Substitutions in a nanobody against the pre-rRNA-processing protein TSR2 homolog

The target is the pre-rRNA-processing protein TSR2 homolog from Rhabditina.

Target sequence: MAEEASKEWKEIVDRVICAWSGYQLGIDFSSGGPDTLAKDEWFKEVVAEYILTTRGLKADDLEEWLNNVLYTEFNLILEDESVYPTSAFLLEALGYFKHNDRVRLDQMLNSLPSSETVREVNRKSRPECSDEEEDMEMDDISENSENEPADVSELPCHDS

Starting nanobody, numbered sequentially along the chain: EVQLVESGGGLVQPGRSLTLSCAASGFTVSINVMGWYRQAPGKQRELVALIFLRSIDYADSVKGRFTISRDNAKNSIYLQMNSLRPEDTALYYCAKIRSYKNAWSDDNYAYWGQGTQVTVSS

Predicted complex (target, then binder):
């Protein structure tokens, strides 16, 4: 396996995970604890490697493996029924990637929402900032959002 | 294609220690849910230790005495058993487990090896 191919596959997996709104919402709430952002970067790497190196991997097997990782590392159980479709998407993308079917692979990747769209959808899912005072909390929290995890990850779903 | 080969069992006196080993092939131990089960005569097989990534969990009856560990280079897991008691006598199985969350449930799926016998007898 050439390093260039492995790096390209990792980029594909990164794009899919960045489009995974339920997972990204969990990251936004730091569900993995103080190390959530480091775990996010690690998650992208281990998912890419697991899929590329596991022969005969089917969508329901990948789903269960993803649930194991989310549960143990992120204390996260996704109840939005998104884990199976994400698993199936990743395995279909792997098939096109391995057979060098760039047209179909690009079509799949272009169908995914942008990171900005995912952030917008997730922002609206929490109404705690309903107008009343907003309260200074929103603005106050903004000022300390600098601890939004330093961008240790080099290529985030958006800029994180 | 998945194979699990346990070793290290034997006859020991109470209070002594044993280390069980499990060599795996056909899959990568470091990124799968692994564990040790045991089955005493006349009893149901029970999970005693569980490891996945950095998470480790134990049955209450062995906490503080048993330690599960992993060697990624050898694709193996181990069970260090200290302060052994006669009630630890059982056939011990290495297992690849499907669900971490449900591992303590009777309905969880697992692949087991052939097992290695541990007998603790005065």

All structures and outcomes described here are computed predictions that have not been checked by measurement.

1. Problem: Could changing binder phenylalanine 52 to serine, in CDR2, boost binding? Solution: No, predicted binding falls sharply. The phenylalanine ring rests against target Trp65, Asn68, Val69 and Thr72, whereas the mutant cannot be placed reliably on the target. A small, polar serine probably leaves this largely nonpolar patch uncovered. The starting design remains the reference, the best design so far.

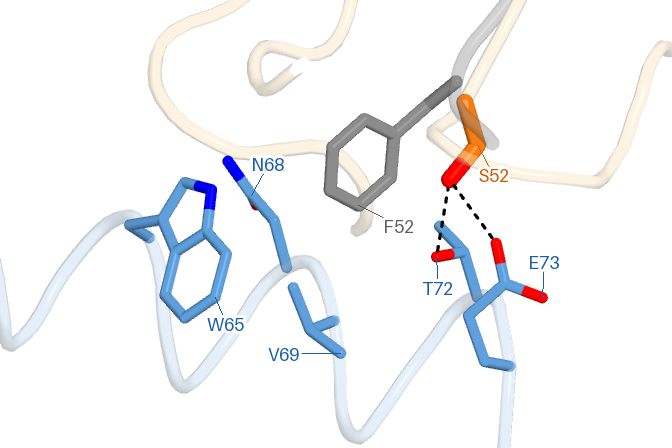
Binder phenylalanine 52 (gray) to serine (orange), with target Trp65, Asn68, Val69, Thr72 and Glu73 in blue. Here and below, any dashes link polar atoms that lie close in one sampled model; only those that persist from model to model count as bonds in the text.

2. Problem: Is changing binder arginine 98 to tryptophan, in CDR3, likely to hurt the interaction? Solution: Yes, it is predicted to hurt. Arginine forms a salt bridge with target Asp61 and a hydrogen bond to the backbone of Asp60. Tryptophan lies against target Asp60 and Glu64 and keeps the backbone hydrogen bond to Asn68, but loses those two polar links. This acidic patch seems to prefer a positive charge, and arginine stays.

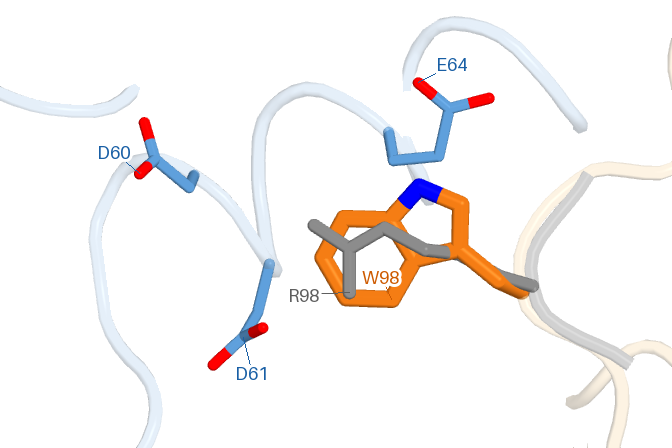
Binder arginine 98 to tryptophan, with target Asp60, Asp61 and Glu64.

3. Problem: What happens when the binder carries isoleucine 31 to phenylalanine, in CDR1? Solution: Predicted binding improves. Both residues touch target Tyr50 and hydrogen-bond through their backbone to Trp65, but the larger ring also reaches Glu49. CDR2 shifts too: binder Arg54 gains target Trp42 and Glu73, binder Leu53 trades target Val69 and Glu73 for Val46, and binder Phe52 leaves target Thr72. The benefit may come from the ring, the rearrangement or both. This mutant becomes the reference.

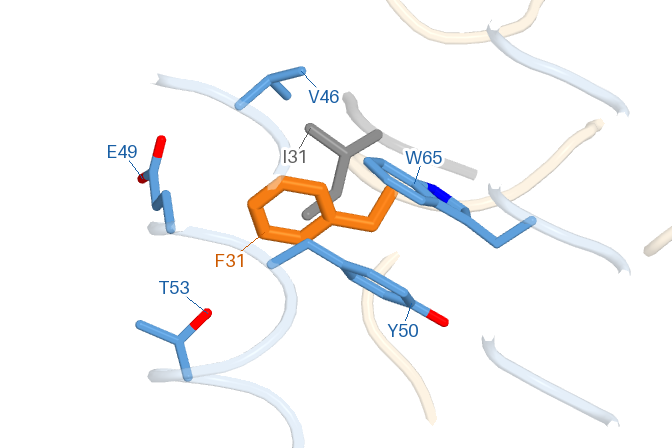
Binder isoleucine 31 to phenylalanine, with target Val46, Glu49, Tyr50, Thr53 and Trp65.

4. Problem: Judge the mutant with binder phenylalanine 52 to arginine: does binding drop? Solution: Yes, modelled binding drops steeply. The ring's packing against target Trp65, Asn68 and Val69 gives way to a complex with no dependable arrangement. Arginine is large, so size alone appears insufficient, and its charge is probably costly to bury here. Phenylalanine is kept.

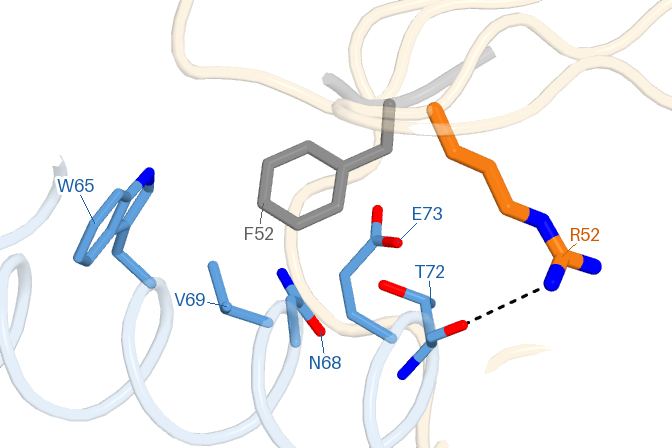
Binder phenylalanine 52 to arginine, with target Trp65, Asn68, Val69, Thr72 and Glu73.

5. Problem: Is changing binder aspartate 106 to proline, in CDR3, likely to strengthen binding? Solution: Yes, stronger binding is predicted. Neither residue makes lasting contact with the target, although binder Tyr100 now leans on target Asn68. Proline restricts the backbone and removes a negative charge from a binder facing an acidic surface. Either could help indirectly, but the contacts do not settle the cause. The proline joins the reference.

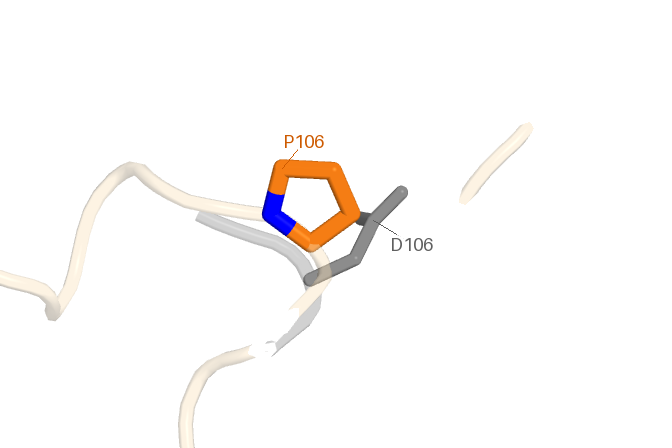
Binder aspartate 106 to proline, with no target residue near enough to be drawn.

6. Problem: Could changing binder arginine 54 to lysine, in CDR2, boost binding? Solution: No, it greatly reduces predicted binding. Lysine still touches target Trp42 and Glu73, but the salt bridge to Glu73 disappears. Positive charge alone seems inadequate, and arginine's longer reach and flat guanidinium group may let it engage both neighbors properly. The reference is unchanged.

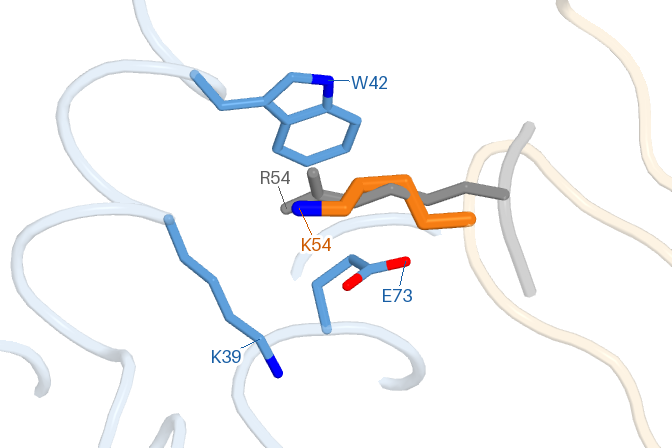
Binder arginine 54 to lysine, with target Lys39, Trp42 and Glu73.

7. Problem: Would changing binder leucine 53 to methionine, in CDR2, hurt the interaction? Solution: Yes, it is expected to hurt badly. Leucine sits against target Trp42 and Val46, while methionine exchanges Val46 for Trp65. Binder Arg54 loses its packing with target Trp42 and Glu73, and binder Tyr100 its packing with target Asn68, though binder Lys101 gains target Ile77. Branched leucine may hold this part of the loop in place better than flexible methionine, and it stays.

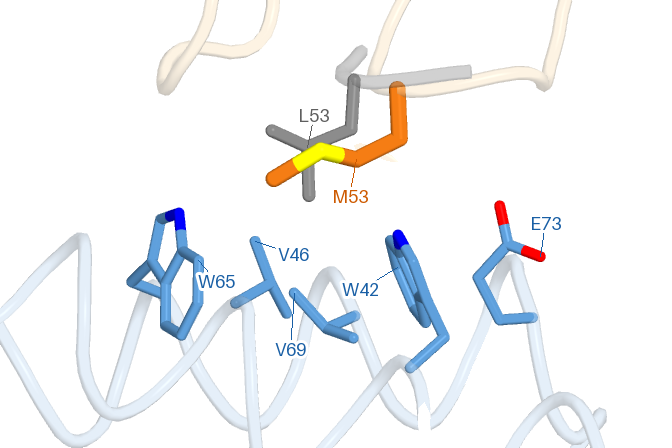
Binder leucine 53 to methionine, with target Trp42, Val46, Trp65, Val69 and Glu73.

8. Problem: What happens when the binder carries both phenylalanine 31 to isoleucine and, in CDR3, serine 105 to aspartate? Solution: Predicted binding deteriorates. Isoleucine keeps target Tyr50 and Trp65 but loses Glu49, while binder position 105 has no persistent target contact either way. The loss fits the earlier advantage of phenylalanine, although the aspartate's share is unknown. Neither substitution is kept.

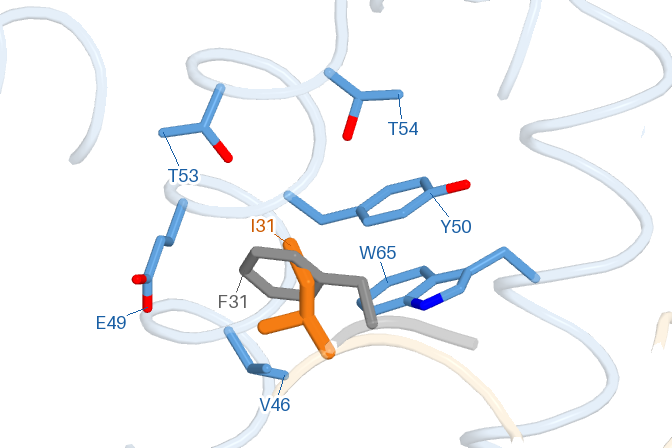
Binder phenylalanine 31 to isoleucine, with target Val46, Glu49, Tyr50, Thr53, Thr54 and Trp65.

9. Problem: Judge binder serine 55 to aspartate, in CDR2: does binding drop? Solution: Yes, computed binding drops. Aspartate preserves serine's contact with target Thr72 and adds a hydrogen bond to it, but brings a negative charge close to target Glu73. Repulsion plausibly outweighs the new bond. Serine stays.

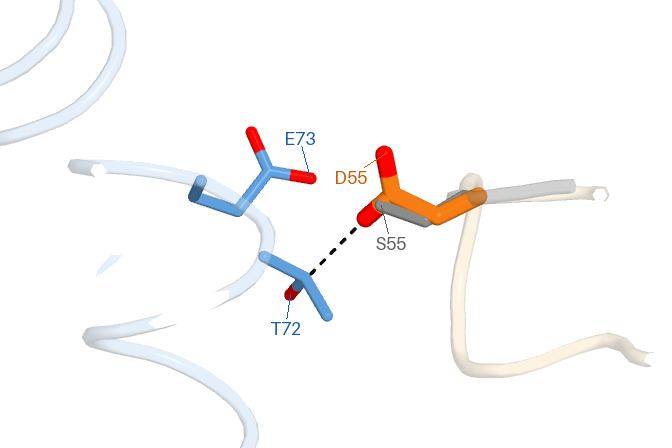
Binder serine 55 to aspartate, with target Thr72 and Glu73.

10. Problem: Is pairing binder phenylalanine 31 to isoleucine with tyrosine 100 to arginine, in CDR3, likely to strengthen binding? Solution: No, it is predicted to weaken binding greatly. In the reference, the phenylalanine covers target Glu49 and Tyr50, and the tyrosine covers target Asn68, Tyr71 and Thr72. The mutant's placement is too uncertain to assign contacts. Removing two separate aromatic supports may be too much, but this pair alone cannot apportion the blame. Both substitutions are dropped.

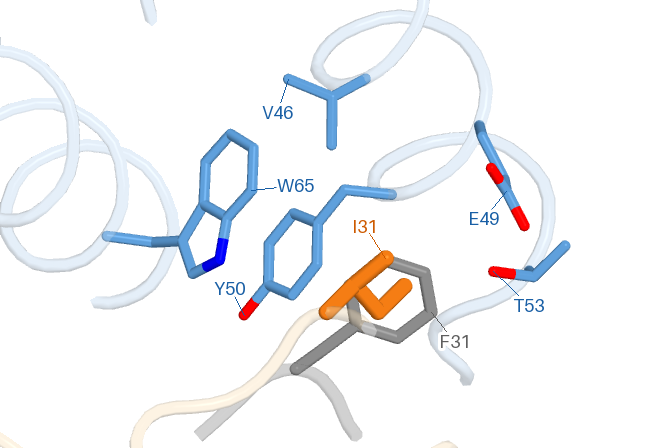
Binder phenylalanine 31 to isoleucine, with target Val46, Glu49, Tyr50, Thr53 and Trp65.

11. Problem: Could binder tyrosine 100 to arginine boost binding on its own? Solution: No, it reduces predicted binding. Arginine retains the backbone hydrogen bond to target Asn68 and the packing with Asn68 and Tyr71, but both it and binder Ser55 lose target Thr72. Tyrosine's broad ring probably covers this helix better, and it stays. The loss is milder than for the preceding pair, suggesting that isoleucine added to the damage there.

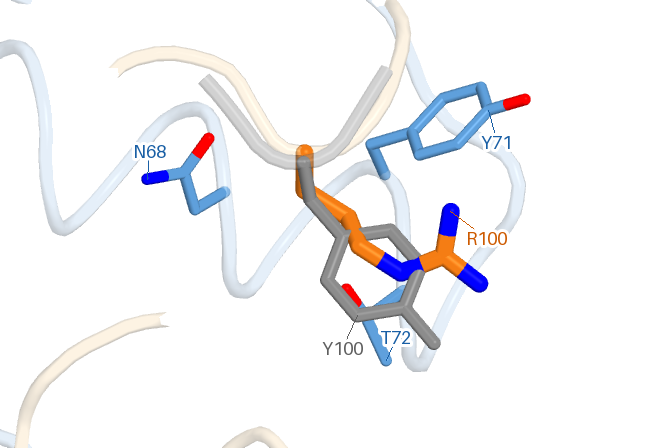
Binder tyrosine 100 to arginine, with target Asn68, Tyr71 and Thr72.

12. Problem: Are binder serine 99 to asparagine and lysine 101 to arginine, together in CDR3, likely to hurt the interaction? Solution: No, they are predicted to help. Asparagine, like serine, only grazes target Glu64 and Asn68. Arginine keeps lysine's contact with target Tyr71 and also reaches Ile77 in a target loop. That reach is a plausible explanation, but neither substitution is tested alone. Both enter the reference.

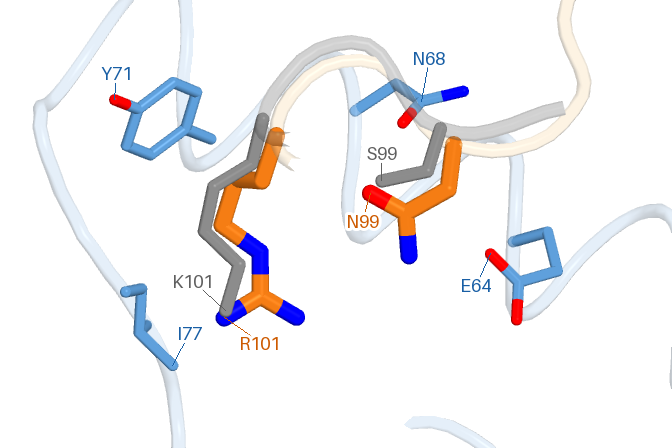
Binder serine 99 to asparagine and lysine 101 to arginine, with target Glu64, Asn68, Tyr71 and Ile77.

13. Problem: What happens when the binder carries arginine 101 to phenylalanine? Solution: Modelled binding deteriorates severely. The ring touches target Tyr71 but misses Ile77. Lysine also misses that residue in the previous reference, so the damage may reflect lost charge or flexibility as well as lost reach. Arginine is retained.

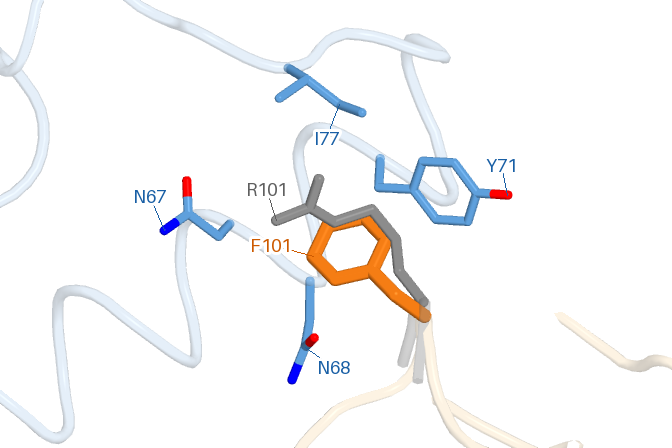
Binder arginine 101 to phenylalanine, with target Asn67, Asn68, Tyr71 and Ile77.

14. Problem: Judge binder phenylalanine 52 to tyrosine: does binding drop? Solution: Yes, predicted binding drops a long way. Tyrosine keeps target Trp65, Asn68 and Val69, adds Thr72, and hydrogen-bonds to the backbone and side chain of Trp65. Binder Leu53 moves from target Val46 to Trp65 and Val69, and binder Ser55 gains a hydrogen bond to target Glu73. These added contacts do not explain the loss, though accommodating the hydroxyl might strain the fit. Phenylalanine stays.

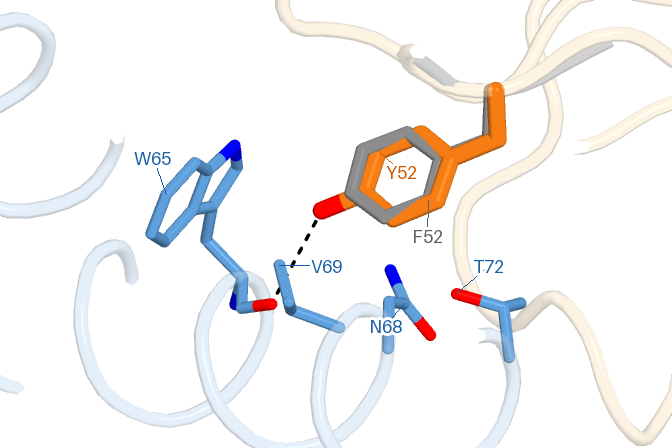
Binder phenylalanine 52 to tyrosine, with target Trp65, Asn68, Val69 and Thr72.

15. Problem: Is changing binder arginine 54 to methionine likely to strengthen binding? Solution: No, much weaker binding is expected. Methionine still lies against target Trp42 and Glu73, but a hydrogen bond from its backbone replaces the salt bridge to Glu73. Binder Phe31 gains target Val46, binder Leu53 trades target Val46 for Val69, and binder Ser55 hydrogen-bonds to target Glu73. These gains apparently cannot replace the charge pairing, and the reference stands.

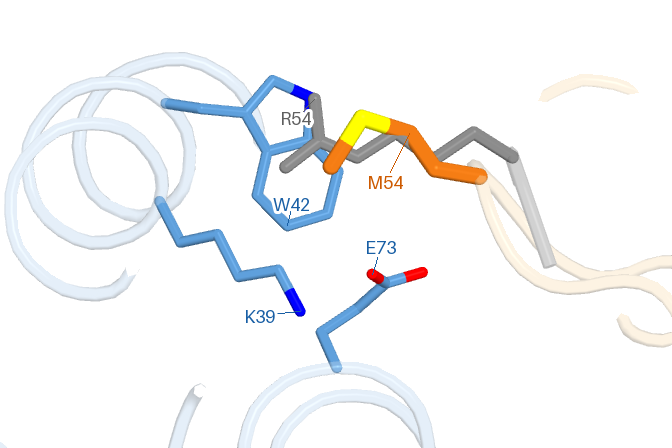
Binder arginine 54 to methionine, with target Lys39, Trp42 and Glu73.

16. Problem: Could changing binder arginine 54 to aspartate boost binding? Solution: No, it reduces computed binding. Aspartate loses the salt bridge and the packing with target Trp42 and Glu73, and sets a like charge near Glu73. Other binder contacts shift as they do with methionine. Every replacement here loses the bridge, which supports its importance, but the contacts do not explain why aspartate costs less than lysine or methionine. Arginine stays.

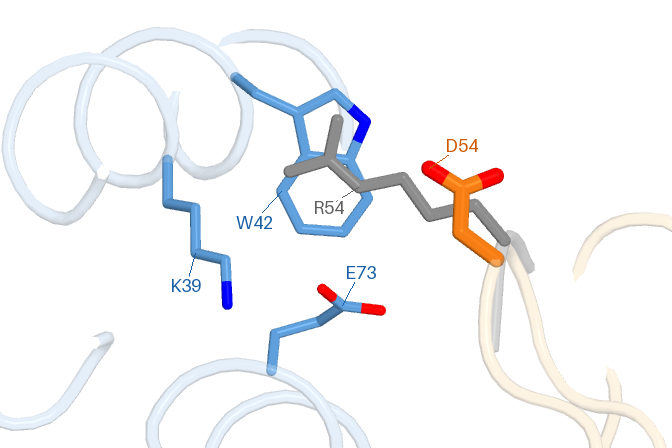
Binder arginine 54 to aspartate, with target Lys39, Trp42 and Glu73.

17. Problem: Would changing binder asparagine 99 to leucine hurt the interaction? Solution: Yes, it is predicted to hurt. Both residues merely brush target Glu64 and Asn68, but with leucine, binder Tyr100 loses its packing against target Asn68. A greasy side chain may suit these polar surroundings poorly or disturb its neighbor. Asparagine is kept.

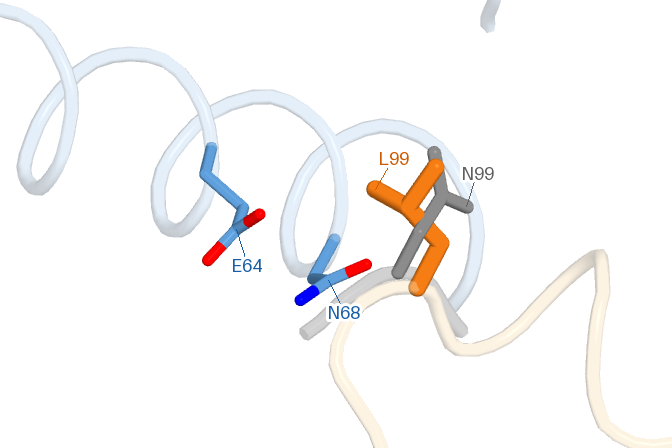
Binder asparagine 99 to leucine, with target Glu64 and Asn68.

18. Problem: What happens when the binder carries tyrosine 100 to histidine? Solution: Predicted binding deteriorates. Histidine keeps the backbone hydrogen bond to target Asn68 and touches Asn68 and Thr72, but loses Tyr71. Since arginine here loses target Thr72 instead, tyrosine's advantage seems to lie in spanning both. The reference is unchanged.

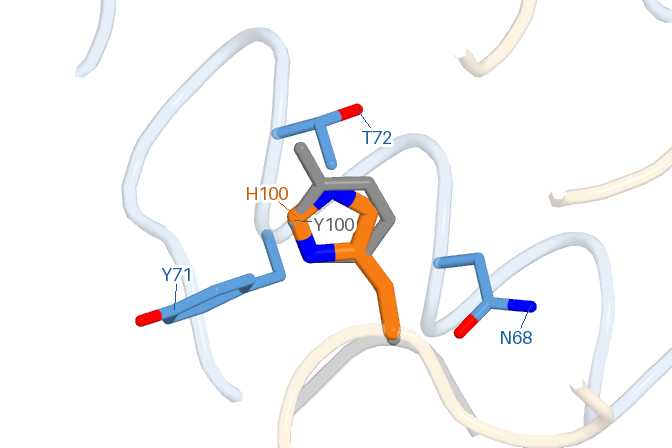
Binder tyrosine 100 to histidine, with target Asn68, Tyr71 and Thr72.

The best design overall is mutant 12, which is predicted to bind far better than the start and has a confidently modelled interface. It carries isoleucine 31 to phenylalanine, serine 99 to asparagine, lysine 101 to arginine and aspartate 106 to proline.

Final sequence: EVQLVESGGGLVQPGRSLTLSCAASGFTVSFNVMGWYRQAPGKQRELVALIFLRSIDYADSVKGRFTISRDNAKNSIYLQMNSLRPEDTALYYCAKIRNYRNAWSPDNYAYWGQGTQVTVSS

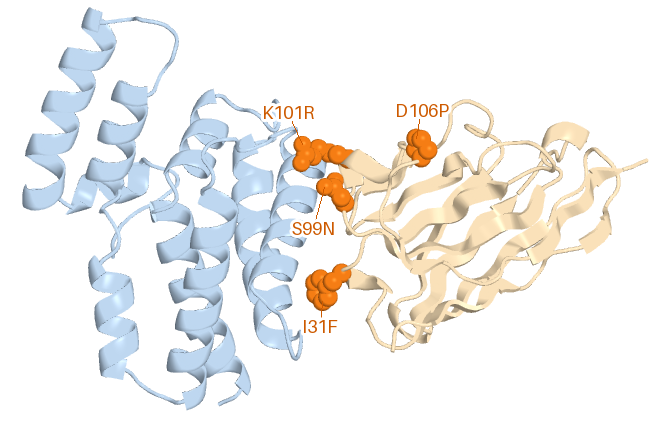
The final complex, with the target pale blue, the binder pale orange and side chains that differ from the start as orange spheres.

The predictions favor a binder that lays well-fitted rings on the target's helices: Phe31 against target Glu49 and Tyr50, Phe52 against target Trp65, Asn68 and Val69, and Tyr100 across target Asn68, Tyr71 and Thr72. Branched binder Leu53 suits target Trp42 and Val46. Around this core they favor arginine at binder positions 54 and 98, forming salt bridges with target Glu73 and Asp61 respectively, and at 101, reaching target Tyr71 and Ile77. A polar residue at binder position 99 and proline at 106 appear to give indirect support.

The predictions disfavor acidic residues at binder positions 54 and 55 beside target Glu73, nonpolar replacements for those three arginines, and polar or charged groups at binder position 52. Chemical similarity is no safeguard in CDR2, where tyrosine at 52, methionine at 53 and lysine at 54 each bring a large predicted loss.